# Side-chain swaps in a minibinder for peptide deformylase

The target, peptide deformylase from the Parcubacteria group: MTAIVKINHPALRQIAKVVDPKTIGTAELNDILKKMSVALLACDDGVALAAPQIGLPLRIFIVSHRLFDDNDTKDIVFINPEITRLAKTKVILDEGCLSVPGSYGKTKRAPKATVTALDETGRRFTWSGTGLMAQIFQHETDHLNGILFSDHATDLKNHFPDEPKI

The starting binder, 74 residues long: VVVVSVKSFTREQRRGVDELMAELRAELGVEVTYDEEEGVLVLRADDDADPEKLKQAEVNLRAFVYMFGRGFRI

The two are predicted to dock like this:
Amino acid sequence: MTAIVKINHPALRQIAKVVDPKTIGTAELNDILKKMSVALLACDDGVALAAPQIGLPLRIFIVSHRLFDDNDTKDIVFINPEITRLAKTKVILDEGCLSVPGSYGKTKRAPKATVTALDETGRRFTWSGTGLMAQIFQHETDHLNGILFSDHATDLKNHFPDEPKI
Amino acid sequence: VVVVSVKSFTREQRRGVDELMAELRAELGVEVTYDEEEGVLVLRADDDADPEKLKQAEVNLRAFVYMFGRGFRI
């Protein structure tokens, strides 16, 4: 049973440690990834999670399979992620965080962000993210560097802004 | 071909969709069109398109649509 840590937990403020690629595929690292996926799934509105958010200062984040319309899709794993490109422009976005409950705010994010990372088999991949994926890449990478969205968000509120229904 | 259902857009969502369509075309070599009559976004790629890029484009598109009408936390 792994709980998501909240704003005062020291893991959220550490520079997360690089994962030794030789540990990818071991039972220990697979157990960590499973714990992250279970914790994320337990949050109805969670779309991504970084390892520091379960108290582990490791350079790992995952993106929830619930963003996909495919029941057989597993969470997408990013080990040792690095942003290699950001759009020069910024857009203002609504943003919240599983570790900062009751707070939503406006952040400035690049609308495009490219990440390189290792997957759960140790294979390197590059992903050019746009929209929500670009926001996720920036938000989760910040977690790995001890940065919370609330450090720079404006107009903080206790509810997500109203949006049209789909 | 990937079909993603979207019943309606706000003005800001429509601008975001148009920008996403252009970015996916430019960055990943895929075509995305909106069929207003059916209320769907349609993603098309050439027969020889890189499967990894196609999956990334599909995920980018589905994640964008996920934002409609939902609160979410990262």

The site had three parts. Binder helix 2 lay across a largely hydrophobic patch formed by target L67, F68, W127, L132 and M133. Helix 1 met target strand residues K112 and T130, and the binder's C-terminal loop reached in among target V47, G96, L98 and H139.

All structures and outcomes here came from prediction rather than measurement. Each variant was made from the best design so far, called the parent, and compared with it.

## M67→A and I74→A

M67→A and I74→A, when placed in the starting design, favorably shifted predicted binding. In helix 2, binder M67 had rested against target L132, which alanine only grazed. At the C-terminus, binder A74 gave up most of isoleucine's packing but kept its backbone hydrogen bonds to target G96, L98 and H139.

Elsewhere, binder L20, F64 and F72 gained contacts, so trimming bulk may have let the binder settle differently. The two effects could not be separated, and both swaps were carried forward.

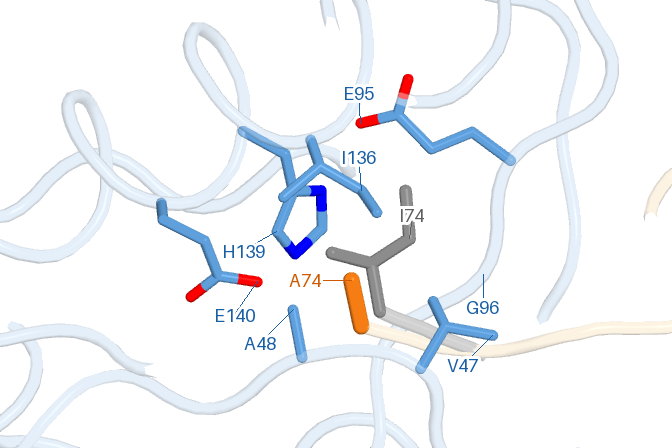
I74→A near target G96, I136 and H139, with the old side chain gray, the new one orange and target residues blue. In every panel, a dashed line is a polar contact in that particular model; the text counts only contacts that most of the models share.

## E23→F and L28→H

When E23→F and L28→H were introduced into the parent, modelled binding improved. In helix 1, binder position 23 traded a salt bridge with target K112 for aromatic packing across K112, S128, G129 and T130. Binder H28 hydrogen-bonded to the backbone of target S128, where leucine had made no lasting contact.

Binder E27 also gained a hydrogen bond to target S128 and a salt bridge with target R85. Broader coverage of the strands plausibly outweighed the lost charge pair, and this variant became the parent.

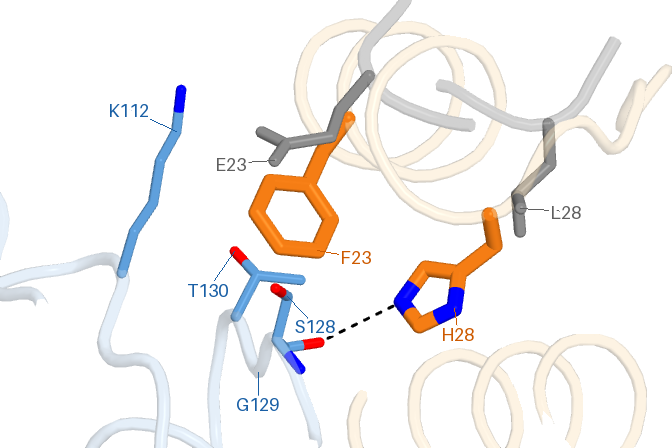
E23→F and L28→H beside target K112, S128, G129 and T130.

## E52→R and K55→W

The variant with E52→R and K55→W was predicted to bind about as strongly as the parent. Both original helix 2 residues had only skimmed the target. Binder W55 now lay against target I76 and W127, while binder R52 reached target F125 but brought its positive charge near target R123. Repulsion may have offset the added packing. The parent was retained.

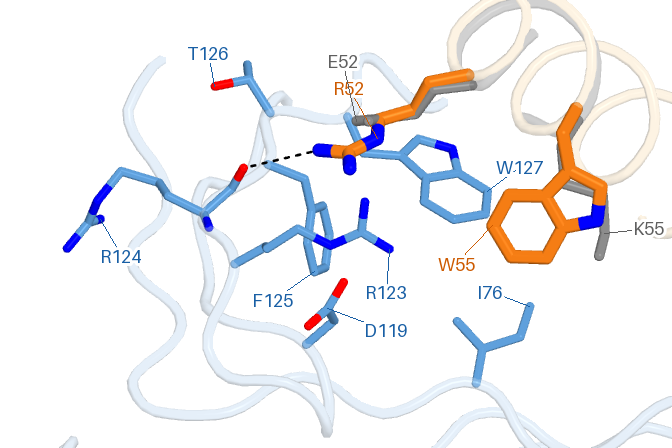
E52→R and K55→W with target I76, R123, F125 and W127.

## L20→V, L54→A and K55→W

Following L20→V, L54→A and K55→W, the complex showed improved computed binding. Binder V20, in helix 1, packed against target T130, which leucine had only brushed in the parent. Binder position 54 had no consistent target contact with either side chain.

Binder W55 again covered target I76 and W127, this time with binder E52 left in place. A broad indole ring suits such a hydrophobic surface, but its contribution was not isolated. All three swaps entered the parent.

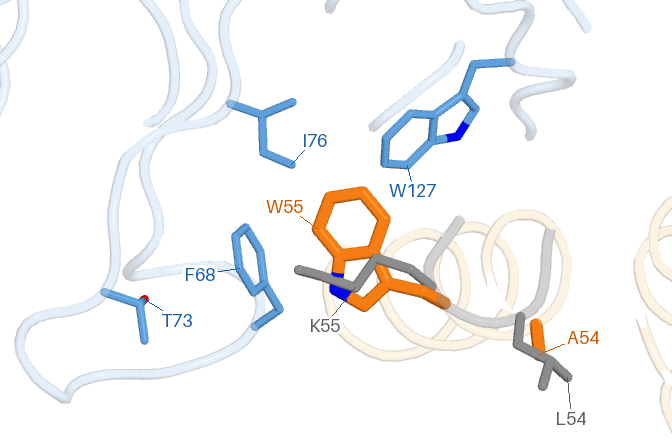
K55→W and L54→A with target F68, T73, I76 and W127.

## A63→E and F72→N

With A63→E and F72→N, predicted binding weakened sharply. Binder A63, in helix 2, had nestled among target L67, L132 and M133. Glutamate hydrogen-bonded to the backbone of the latter two, but probably paid heavily for bringing a charge into nonpolar surroundings.

In the terminal loop, binder N72 kept phenylalanine's contact with target V47 but lost L132 and Q135. Binder V20, V59 and Y66 also lost packing. Either swap could have been costly, and neither was kept.

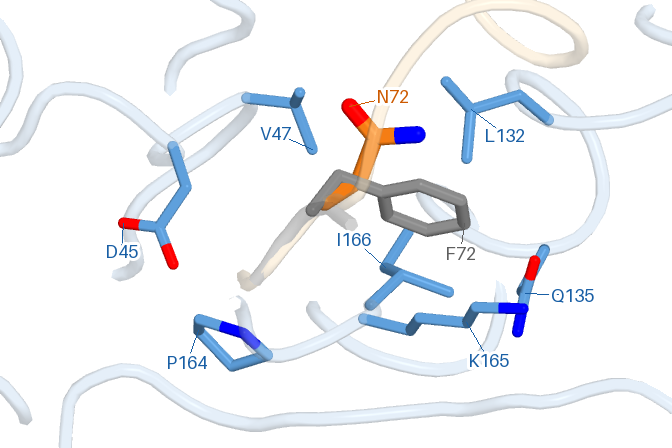
F72→N with target V47, L132 and Q135.

## V6→H and H28→R

V6→H and H28→R, when placed in the parent, left predicted binding about where it was. Binder loop position 6 stayed off the interface. Binder R28 lost histidine's hydrogen bond to target S128, and neighboring E27 lost its links to target R85 and S128. These polar contacts seemed to contribute little, perhaps because water could replace them. The parent stood.

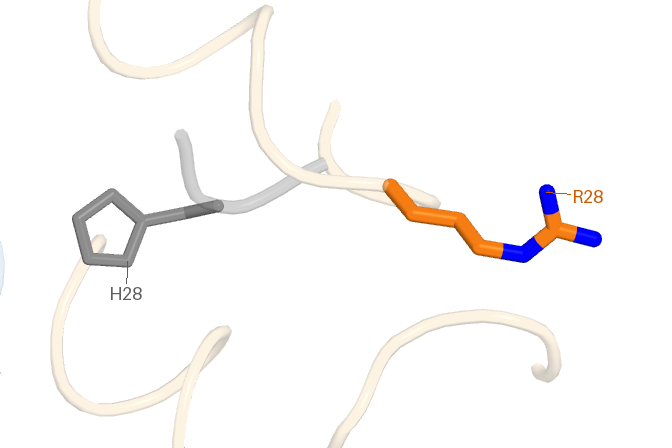
H28→R, with the old binder laid onto the new pose and no target residue near enough to draw.

## F9→L

When F9→L was introduced into the parent, computed binding improved. Neither phenylalanine nor leucine at this binder loop position held a contact with the target, so the contacts did not explain the gain. An effect on the binder's own fold was one possibility. L9 was carried forward.

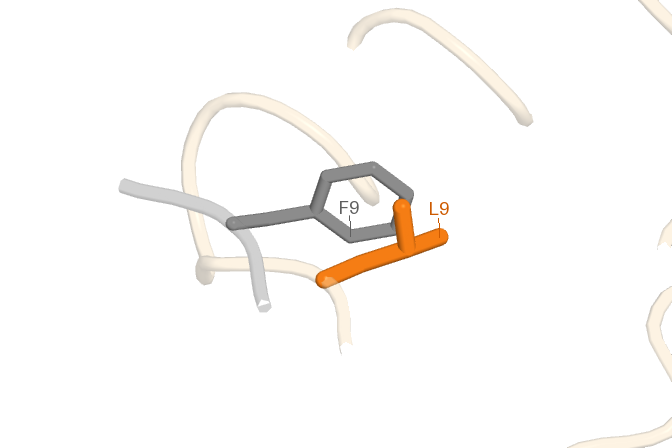
F9→L, with no target residue near enough to draw.

## N60→H and Y66→R

The variant with N60→H and Y66→R was predicted to bind far less strongly than the parent. In helix 2, binder N60 had hydrogen-bonded to target W127 and the backbone of S128. Histidine instead bonded to the backbone of target T130 and leaned on G129, T130 and M133.

Binder Y66 had lain against target V47, R66 and L67. Its replacement left target V47 and formed a salt bridge with target D70, while binder A63 lost target L132 and M133. The new polar contacts apparently could not repay the disturbed hydrophobic packing, and both swaps were dropped.

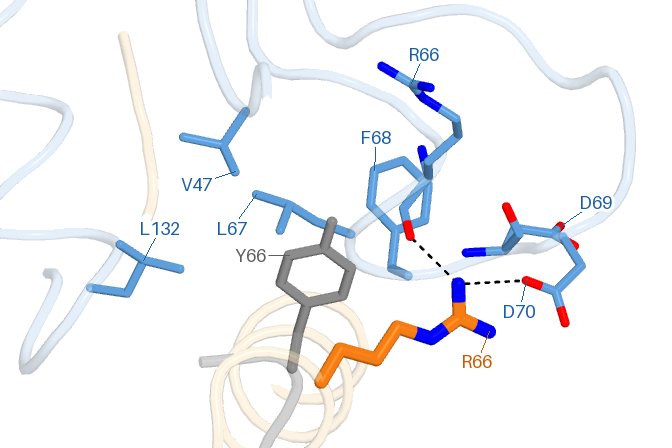
Binder Y66→R with target V47, R66, L67, F68 and D70.

## K53→R and V59→I

Following K53→R and V59→I, the complex showed essentially unchanged modelled binding. In helix 2, binder K53 had scarcely reached target T126, and arginine found no lasting partner. Binder I59 met the same target residues as valine: F68, W127 and M133. The patch seemed to accept either β-branched side chain. The parent was retained.

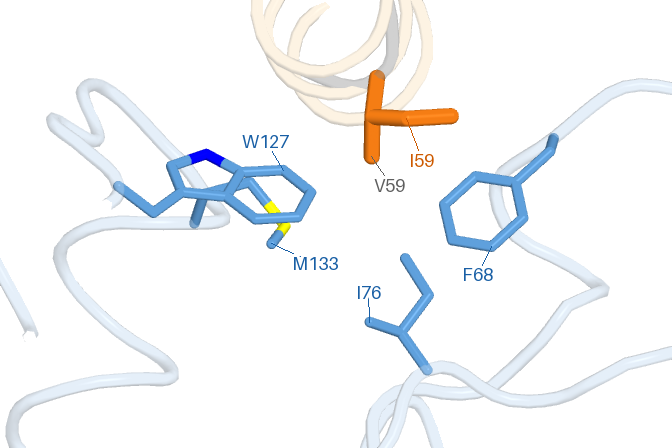
V59→I among target F68, I76, W127 and M133.

## A63→N

With A63→N, predicted binding weakened greatly. The asparagine hydrogen-bonded to the backbone of target L67 but lost alanine's contact with target M133. Along the same helix, binder R62 came away from target F68, and binder Y66 from target R66.

This lone swap showed that position 63 was sensitive in its own right. A larger, polar side chain probably kept helix 2 from seating closely on the hydrophobic patch, a reading that also fitted the earlier glutamate. Alanine stayed.

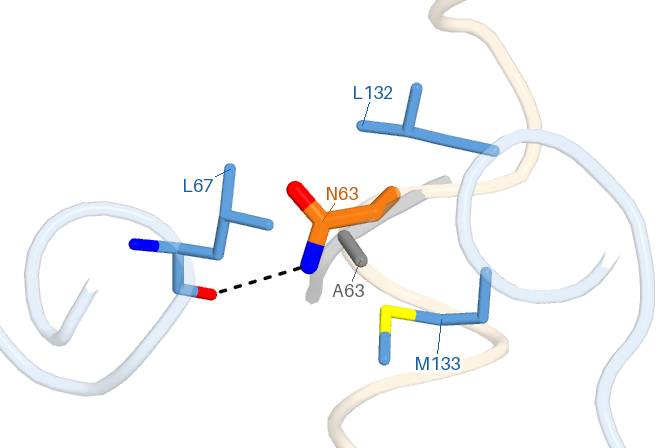
A63→N with target L67, L132 and M133.

## W55→R and A74→I

W55→R and A74→I, when placed in the parent, left computed binding roughly where it was. Binder R55 gave up tryptophan's packing against target I76 and W127 and only grazed F68. Binder I74 kept the terminal backbone hydrogen bonds and added contacts with target Q135, I136 and E140. A loss and a gain may have cancelled, or both may have been small. Neither swap was adopted.

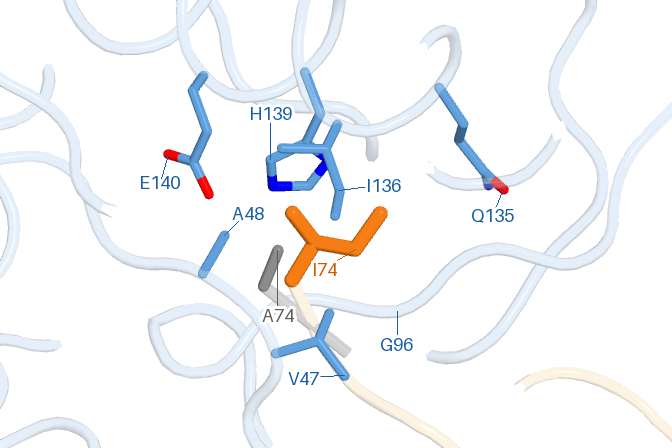
A74→I with target G96, Q135, I136, H139 and E140.

## F23→H and Y66→F

When F23→H and Y66→F were introduced into the parent, predicted binding was essentially unchanged. Binder H23 still covered target K112, S128 and T130, losing G129 but adding a hydrogen bond to the S128 backbone. Binder F66 kept tyrosine's contacts with target V47, R66 and L67. A ring appeared to suffice at both positions, with little need for the tyrosine hydroxyl. The parent stood.

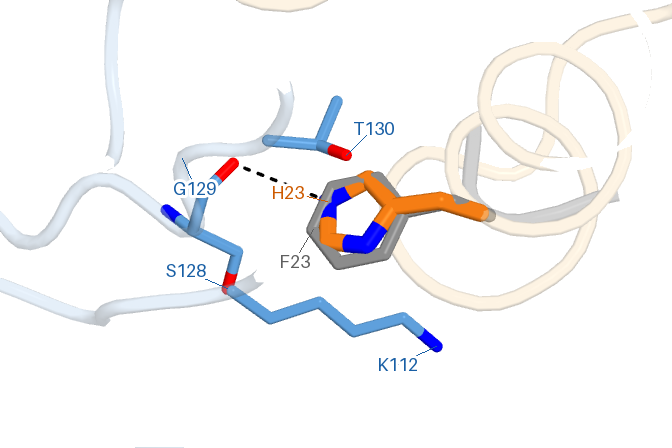
F23→H against target K112, S128, G129 and T130.

## G16→E, V17→L and D48→G

The variant with G16→E, V17→L and D48→G was expected to bind about as strongly as the parent. Binder positions 16 and 17, in helix 1, and 48, in a loop, made no persistent target contact before or after, consistent with the neutral result. The swaps were not kept.

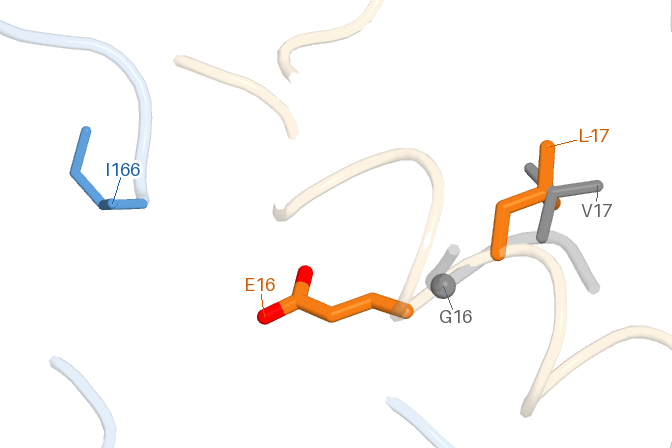
G16→E and V17→L with target I166.

## Q56→L and R62→N

Following Q56→L and R62→N, the complex showed severely impaired predicted binding. In helix 2, binder L56 still touched target W127, but its nonpolar side chain could not reproduce glutamine's hydrogen bond to the backbone of target T126. Binder N62, like arginine, rested on target F68.

Nearby, binder W55 lost its packing and N60 its hydrogen bond with target W127, and binder V59 lost target M133. Glutamine may have helped align the helix with the strand, although a cost from position 62 could not be excluded. The parent was retained.

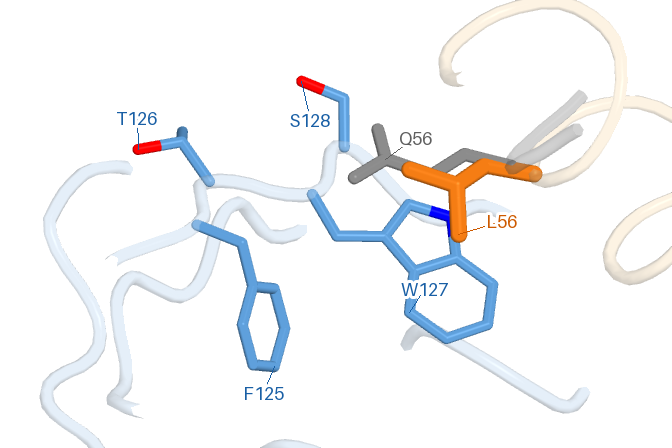
Q56→L beside target F125, T126, W127 and S128.

## H28→T and V59→L

With H28→T and V59→L, modelled binding weakened. Binder T28 lost the hydrogen bond to target S128, while binder L59 kept target F68 and W127 but lost M133.

Losing that hydrogen bond had been tolerated in the H28→R variant, making position 59 the likelier cause, though not an isolated one. Leucine branches farther from the backbone than valine or isoleucine and may have fitted less snugly. Both swaps were dropped.

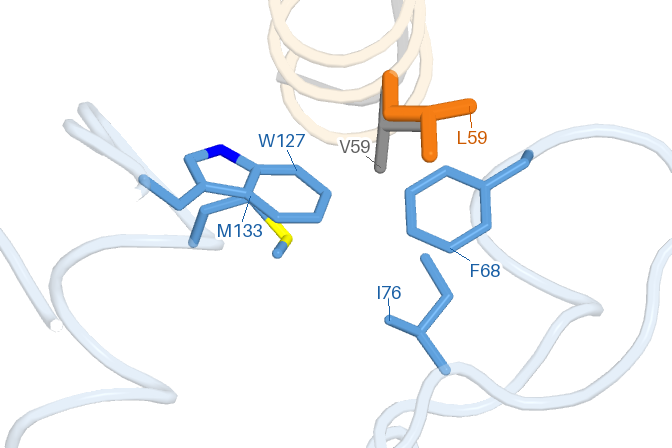
V59→L among target F68, I76, W127 and M133.

## F64→S and Y66→N

F64→S and Y66→N, when placed in the parent, shifted predicted binding very unfavorably. Binder position 64, in helix 2, only skimmed the target around G131 with either side chain. Binder N66 replaced ring packing against target V47, R66 and L67 with a hydrogen bond to the L67 backbone. That lost packing was a plausible cause, although removing F64 might also have unsettled the binder itself. The parent was retained.

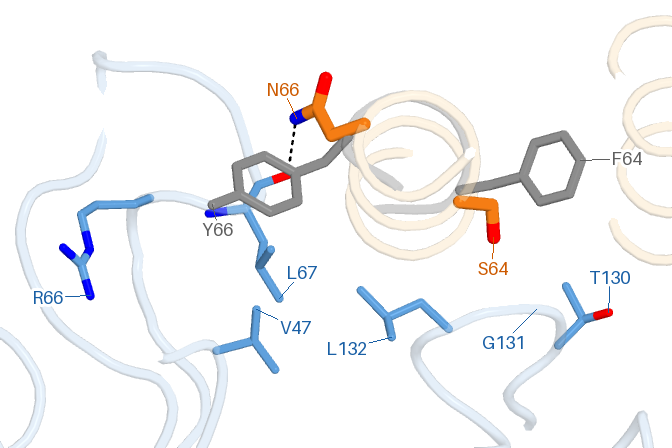
Binder Y66→N and F64→S with target V47, R66, L67, G131 and L132.

## The resulting design

The best design carried F9→L, L20→V, E23→F, L28→H, L54→A, K55→W, M67→A and I74→A. It was predicted to bind far better than the starting design, and its interface was modelled with confidence.

Its sequence: VVVVSVKSLTREQRRGVDEVMAFLRAEHGVEVTYDEEEGVLVLRADDDADPEKAWQAEVNLRAFVYAFGRGFRA

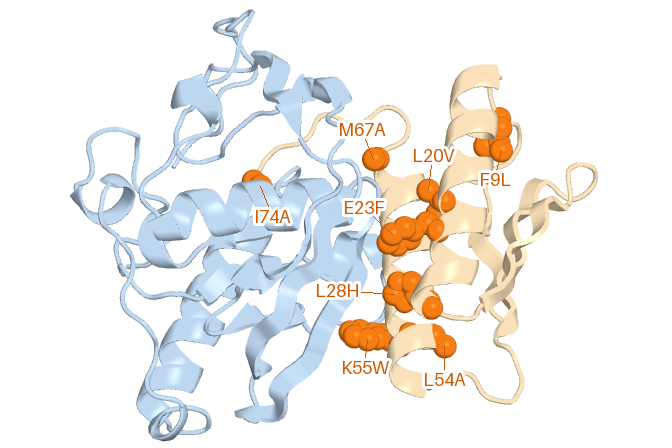
The whole final complex, with the target pale blue, the binder pale orange and side chains that differ from the start as orange spheres.

## What this target wants from a binder

The predictions favored a helix 2 seated closely on the target's hydrophobic patch. The clearest preference was for small, nonpolar alanine at binder position 63. Evidence from combined swaps also pointed to valine or isoleucine at 59, tyrosine or phenylalanine at 66, and the amides Q56 and N60 bonding to the target strand from T126 to S128.

Around this center, the favored designs placed a ring at binder position 23 over target S128 to T130, binder W55 against target I76 and W127, and binder F72 against target V47 and L132. Binder R73, never varied, paired with target D45. Binder position 74 made its backbone hydrogen bonds with either alanine or isoleucine.

The predictions disfavored larger polar or charged residues at binder position 63, along with variants that replaced the rings at 66 or 72 with polar side chains or removed the amides at 56 or 60. In these models, a new hydrogen bond or salt bridge did not make up for lost packing at the center of the interface.